Client: My target is a HEAT repeat domain-containing protein from a candidate division KSB1 bacterium: MKKNNWRFVFAAIVLLGLFPLHGQATQRSAASVVKEPRKLSTVLRNYNNCLRAEVEGVVESAIFHTIILRLKAPQEDYSKLIAELQRLSFAAGNPRLRYQAFLGATLLANAEQFLDAGQSEHLQTFTDDRRVEFFAEIATLLENQFADL

The starting binder is a nanobody: QVQLQESGGGLVQPGGSLRLSCAASGRIRIISLLGWFRQAPGKGREFVASILDTSSYADYTDSVKGRFTISRDNAKNTMYLQMNNLKPEDTATYYCARLYFRLRSGEYPEIWHWGQGTQVTVSS

Here is the predicted structure of the unmutated complex.
Amino acid sequence: MKKNNWRFVFAAIVLLGLFPLHGQATQRSAASVVKEPRKLSTVLRNYNNCLRAEVEGVVESAIFHTIILRLKAPQEDYSKLIAELQRLSFAAGNPRLRYQAFLGATLLANAEQFLDAGQSEHLQTFTDDRRVEFFAEIATLLENQFADL
Amino acid sequence: QVQLQESGGGLVQPGGSLRLSCAASGRIRIISLLGWFRQAPGKGREFVASILDTSSYADYTDSVKGRFTISRDNAKNTMYLQMNNLKPEDTATYYCARLYFRLRSGEYPEIWHWGQGTQVTVSS
């Protein structure tokens, strides 16, 4: 992982989780990022910028990766990412992005309330090319938290 | 059957403060996004602030950052908007809202609940 290239920090974390090696490579990358707090704060800023991108595919991928990062490194400060996901929940033009951002805000804020360790580990096995299945799985896991009104 | 009721609006001088309340009744979904919106005369309804129901994380529109604070009291099932250093530009009808998604339909239906609105007027 190159310290001076923030784009490659994102790419290295994602690319080291090569399909289907996501769990192993991602765990090492997450542990490395946690040990280097300056690098992790740069990764968090880069995700925040991606959530503001004009290209919807970039935004959707950033929602996915912020959830994965939150599950792997739960001790970090996600408050700025949560705020952006809250904004997207109201303001994204695409209803799918509003829905995905809502799920992201919920999990970044309180994953432990909704997921046990096994469920968290299962979600961490997903790769970016399986985003549709990933968000569907999250919705299934949270379904009993949505009561009819 | 969630019903939202705002209170706390009124007439205030520039630089003054008001606290809006939004009381909820009926069954409340655990996972929802709560918010305040406002509508000035002749304008569309605009976002002011939001707070995630399951946490204290808040978001604000730029024009109110540092002046407004959103909060909630779970025991009273009530959300608040503390508005300080009020300006004439803050004059509007303020609405509380709740957003959540119903997953049982197999779709992503957004469900919004709105209060009836409370008037805030900032004038000399």

Where does it sit?

Consultant: On a mostly helical surface. Binder L33, F37, F47, S50, L99 and W112 surround target F90. CDR1 reaches target F114, F146 and L149, CDR2 spans target S79 to N110, and CDR3 meets target R98, Y99 and D148. Numbering is sequential along each chain and follows no antibody scheme. All structures and outcomes here are computed predictions, untested by experiment.

Client: With that as the baseline, what about L33I/S50D? Binder L33 touches target Q86, F90 and F102, while binder S50 hydrogen-bonds to Q86 and rests against F90.

Consultant: The mutant is predicted to bind far worse, with no reliable binding pose. Branching near the backbone or a buried charge beside target F90 could be responsible.

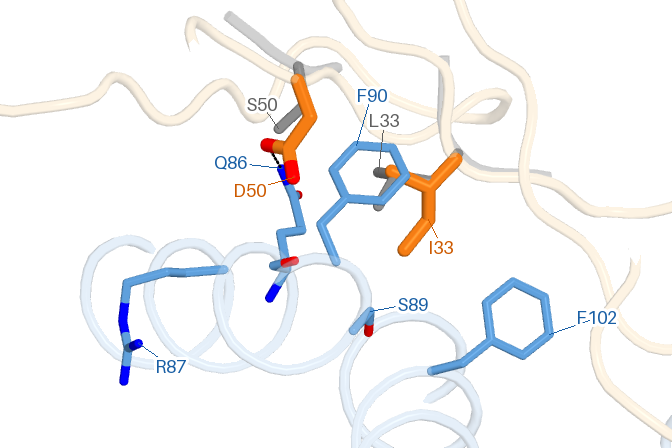
L33I/S50D near target Q86, F90 and F102, with old side chains gray, new ones orange and target residues blue. In every panel, a dashed line is a polar contact in that particular model; the text follows the consensus of the predictions, so the two can differ.

Client: And F101V/R102Y? Binder F101 lies against target R98, Y99 and F102, and binder R102 forms a salt bridge with target D148.

Consultant: The predicted effect is strongly negative, and the binder's placement becomes uncertain. Valine probably cannot fill the ring's space, and tyrosine lacks the charge for a salt bridge. Either loss might matter.

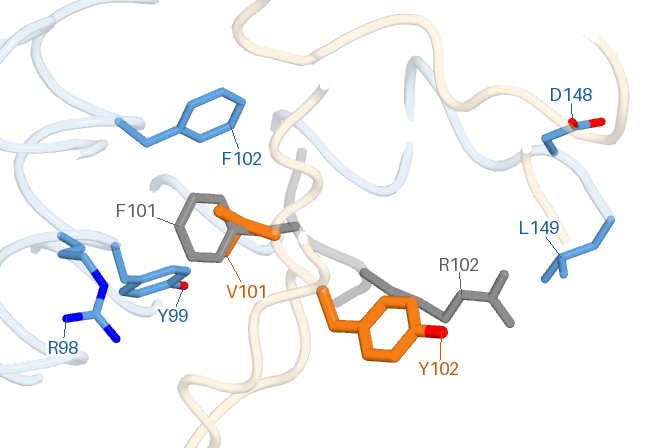
F101V/R102Y with target R98, Y99, F102 and D148.

Client: What does L52G/T54R do? Binder L52 touches target A105, and binder T54 has a backbone hydrogen bond to target N110.

Consultant: It is predicted to bind worse. G52 makes a backbone hydrogen bond to target Q86, while R54 only leans on N110. Binder S50 loses its hydrogen bond, binder R102 its salt bridge, and binder R29 its contact with target L149. A loosened CDR2 may unsettle the wider interface.

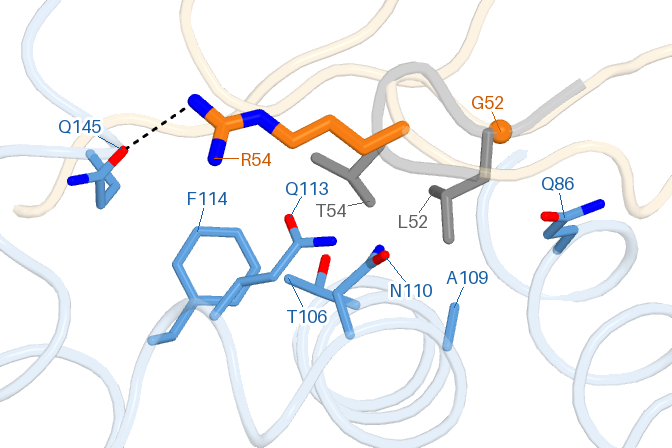
L52G/T54R near target Q86, A109 and N110.

Client: How about I31V/Y108F? Binder I31 contacts target T106, F114, Q145 and F146, and binder Y108 contacts target Y99.

Consultant: This mutant is predicted to bind better and becomes the baseline. V31 sits among target F102, F114 and F146, while F108 has no lasting contact. Valine may suit that aromatic hollow, but the two mutations cannot be credited separately.

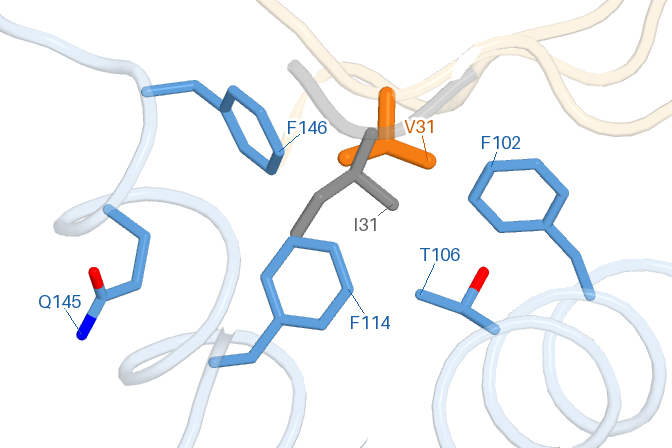
I31V among target F102, T106, F114 and F146.

Client: And S55K/G106I? Binder S55 grazes target A109 and N110, and binder G106 has no regular partner.

Consultant: The predicted effect is negative, so the baseline stays. Neither new residue holds a target contact. Binder Y57 gains a backbone hydrogen bond to target Q86, but binder T54 loses its own to N110. Altered loop shapes are a possible cause.

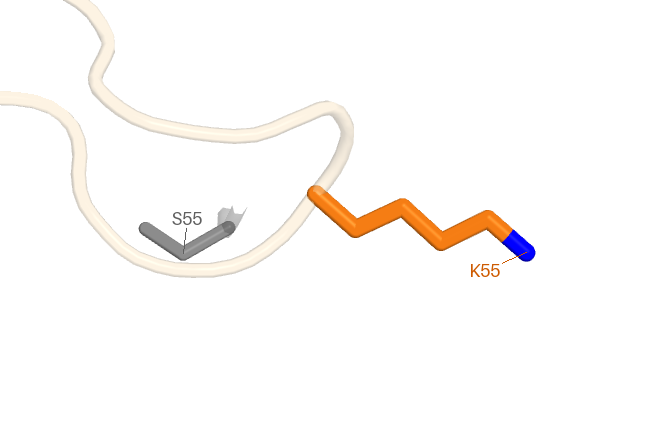
S55K, with the old binder overlaid on the new pose and no target residue close enough to draw.

Client: What about V31I/S50E? Binder V31 meets target F102, F114 and F146, and binder S50 still bonds to target Q86 and touches F90.

Consultant: The mutant is predicted to bind much worse, and no trustworthy pose emerges. The starting design accommodates isoleucine at 31, so I suspect the glutamate, which brings length and charge into the cluster around target F90.

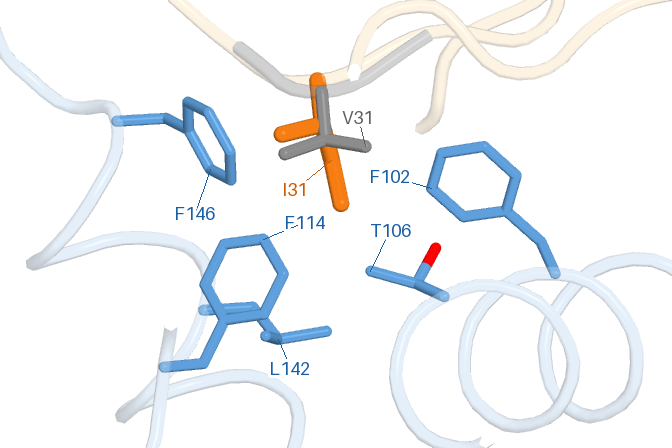
V31I with target F102, F114, L142 and F146.

Client: How does R102I/L103I fare? In this baseline, binder R102 has no persistent contact, and binder L103 touches target Y99 and A139.

Consultant: The predicted effect is positive, and both mutations join the baseline. Binder I102 rests against target D148. Binder I103 keeps the leucine's partners, adds target E143 and F146, and forms a backbone-to-backbone hydrogen bond with F146. Isoleucine favors an extended backbone, so the pair may shape CDR3 for that bond.

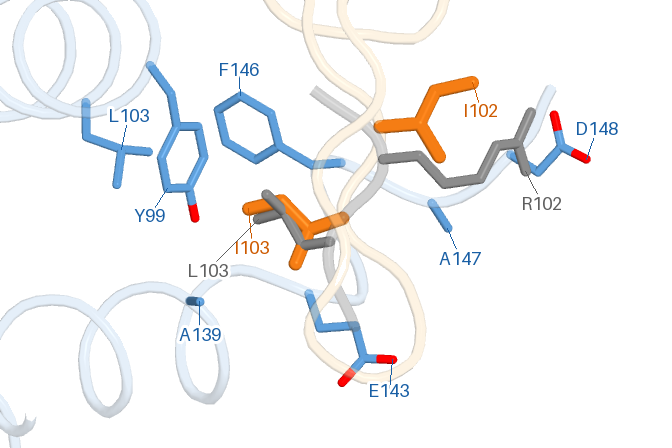
R102I/L103I beside target Y99, E143, F146 and D148.

Client: And I30V/L52I? Binder I30 lies on target F146 and L149, and binder L52 on target A105.

Consultant: This one is predicted to bind far worse and is dropped. V30 keeps both partners, and I52 adds target Q86. However, binder V31 loses target F102, binder I103 loses target E143, and binder T54 loses its backbone bond to target N110. Small packing changes may spread, though the local contacts do not explain so large a penalty.

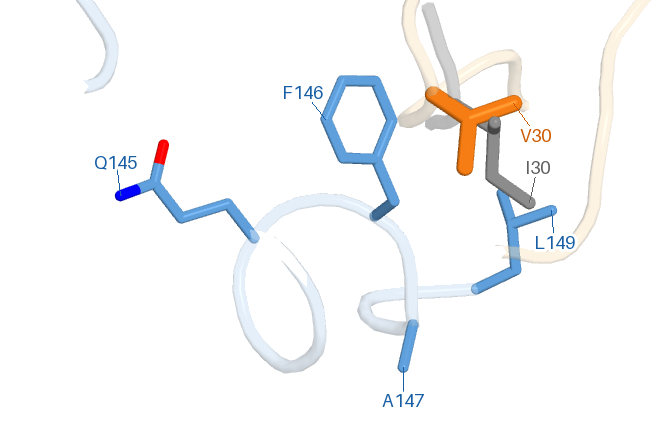
I30V near target Q145, F146 and L149.

Client: What happens with R29F/P109E? Binder R29 touches target L149, and binder P109 has no consistent contact.

Consultant: The mutant is predicted to bind better, making it the new baseline. F29 covers target D148 and L149, while E109 finds no stable partner. Binder S105 gains a backbone hydrogen bond to target E143, and binder F108 reaches target P95. The ring may add useful packing, or removing proline may let CDR3 settle closer.

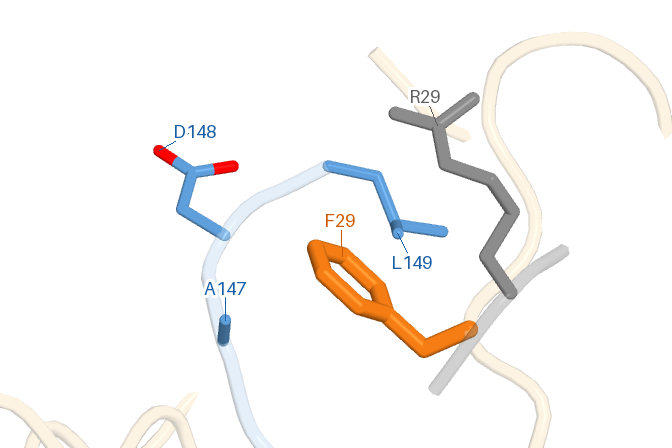
R29F alongside target A147, D148 and L149.

Client: What about L33N/S50R? Both binder residues touch target Q86 and F90, with S50 supplying the hydrogen bond and L33 also reaching target F102.

Consultant: The predicted effect is severely negative, leaving no dependable pose. A polar amide and a bulky cation probably suit the hydrophobic surroundings of target F90 poorly.

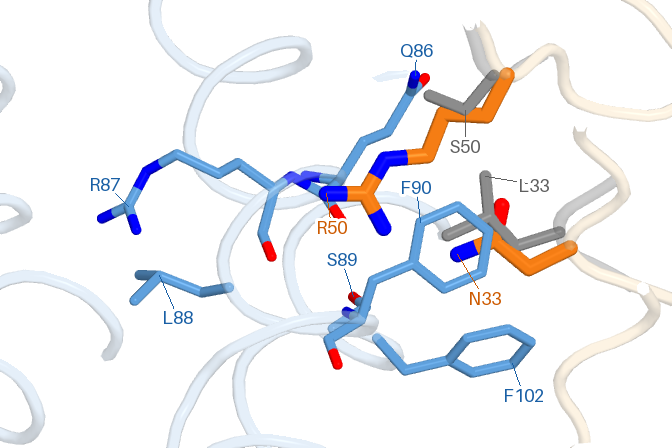
L33N/S50R overlaid on the earlier design's pose, with target Q86, F90 and F102.

Client: And G35S/Y57R? Binder G35 just brushes target F90, and binder Y57 lies across target S79, I82 and A109.

Consultant: It is predicted to bind much worse, and its position on the target is unresolved. Serine may crowd target F90, or arginine may be a poor substitute for a flat ring against the helices.

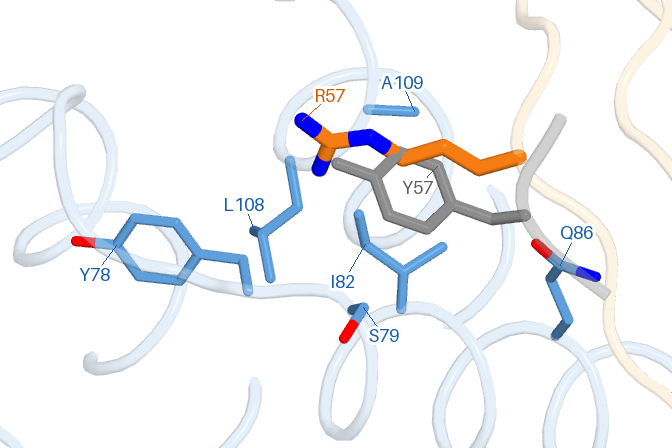
Y57R with target S79, I82 and A109.

Client: How about L99I/F101Q? Binder L99 contacts target S89 and F90, and binder F101 contacts target R98, Y99 and F102.

Consultant: The predicted effect is large and negative, and the pose shifts. Binder I99 keeps only target F90. Q101 hydrogen-bonds to target S89 and touches target F90 and F102, leaving R98 and Y99. Binder D59 and I102 lose target A83 and D148 respectively, and the backbone bond to target F146 disappears. The new polar bonds apparently cannot replace the lost packing.

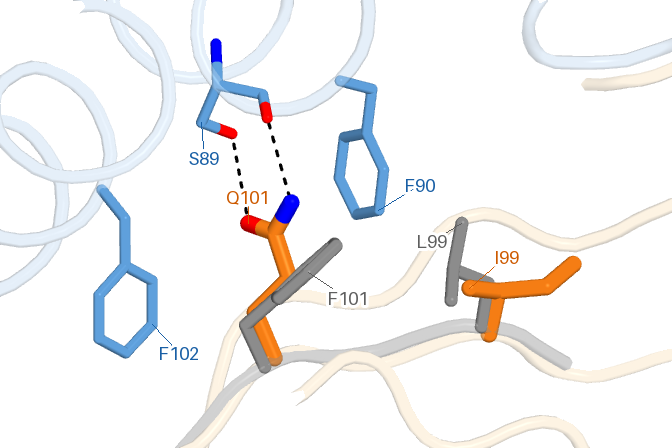
L99I/F101Q near target S89, F90 and F102, with the old binder overlaid on the new pose.

Client: What does S50L/A58Y do? Binder S50 bonds to target Q86 and touches F90, while binder A58 skims target A83 and Q86.

Consultant: The mutant is predicted to bind far worse, without a credible pose. Leucine is uncharged, so charge alone cannot explain all the mutants at 50. That position may need serine's small size and hydroxyl, although the bulky tyrosine could also interfere.

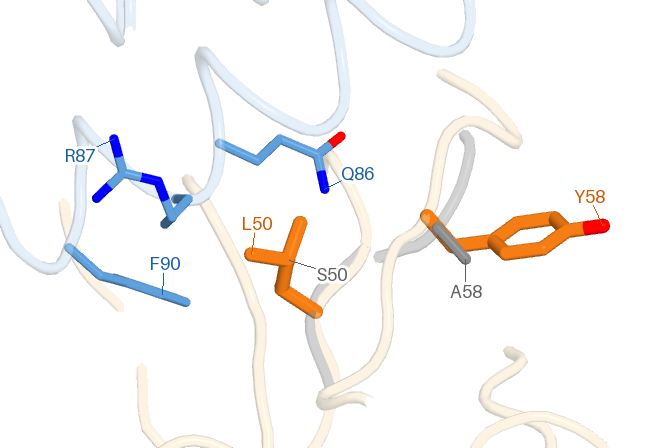
S50L/A58Y overlaid on the earlier design's pose, with target Q86, R87 and F90.

Client: And L52F/S55F? Binder L52 now touches target Q86 and A105, and binder S55 only grazes target A109 and N110.

Consultant: Predicted binding is essentially unchanged, so the baseline stands. F52 adds target F102, and F55 spreads over target T106, A109, N110 and F114. Meanwhile, binder T54 loses its hydrogen bonds to N110, and binder V31 loses target F146. The gains and losses plausibly cancel.

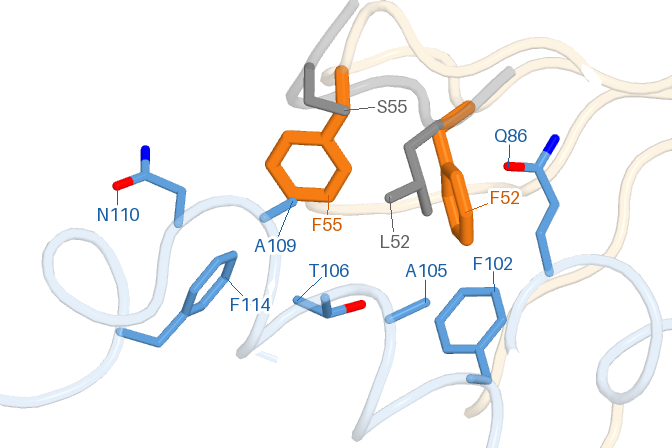
L52F/S55F with target F102, A105, N110 and F114.

Client: What about F29R/V31I? Binder F29 covers target D148 and L149, and binder V31 meets target F102, T106, F114 and F146.

Consultant: The predicted effect is about neutral, and the baseline is kept. R29 retains only target L149, I31 loses target T106, and binder F101 gains target F146. Since both mutations restore starting residues, the earlier gains may owe something to Y108F and P109E, though no mutant isolates them.

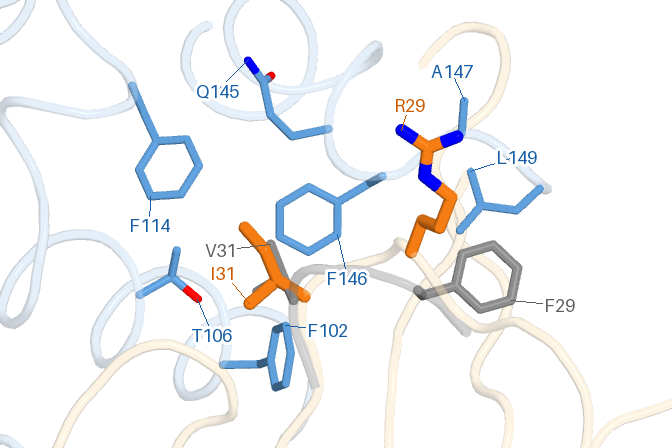
F29R/V31I near target F102, F114, F146 and L149.

Client: Which design comes out best overall?

Consultant: The one carrying R29F/I31V/R102I/L103I/Y108F/P109E. Its interface is confidently modelled, and it is predicted to bind far better than the start: QVQLQESGGGLVQPGGSLRLSCAASGRIFIVSLLGWFRQAPGKGREFVASILDTSSYADYTDSVKGRFTISRDNAKNTMYLQMNNLKPEDTATYYCARLYFIIRSGEFEEIWHWGQGTQVTVSS

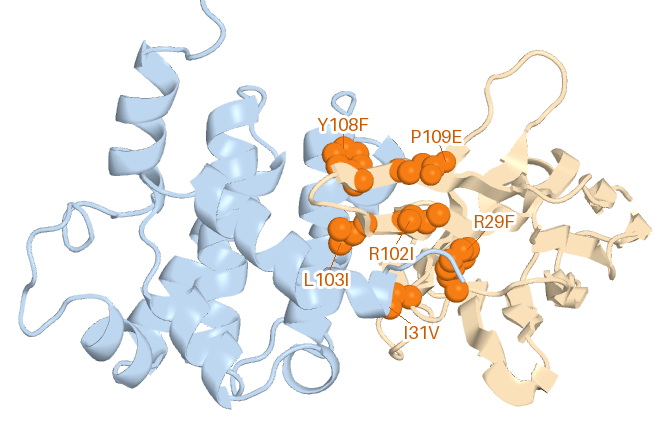
The final complex, with the target pale blue, the binder pale orange and side chains that differ from the start as orange spheres.

Client: So what does this target want from a binder?

Consultant: The predictions favor a hydrophobic enclosure for target F90, built from binder L33, F37, F47, L99 and W112, with a small serine at 50 bonding to target Q86. They favor aromatic rings at binder 101, against target R98, Y99 and F102, and at binder 57, against target I82 and A109.

In CDR3, they favor isoleucines at binder 102 and 103, with backbone hydrogen bonds from that loop to target F146 and E143. Binder 31 accepts valine or isoleucine against the target's phenylalanines, and binder 29 appears to accept phenylalanine or arginine.

They argue against charge or bulk at binder 50, replacing the rings at 57 and 101, and disturbing the backbone bond from binder T54 to target N110. Extra hydrophobic contact alone does not ensure better predicted binding. Because every mutant pairs two mutations, these preferences for single positions remain inferences.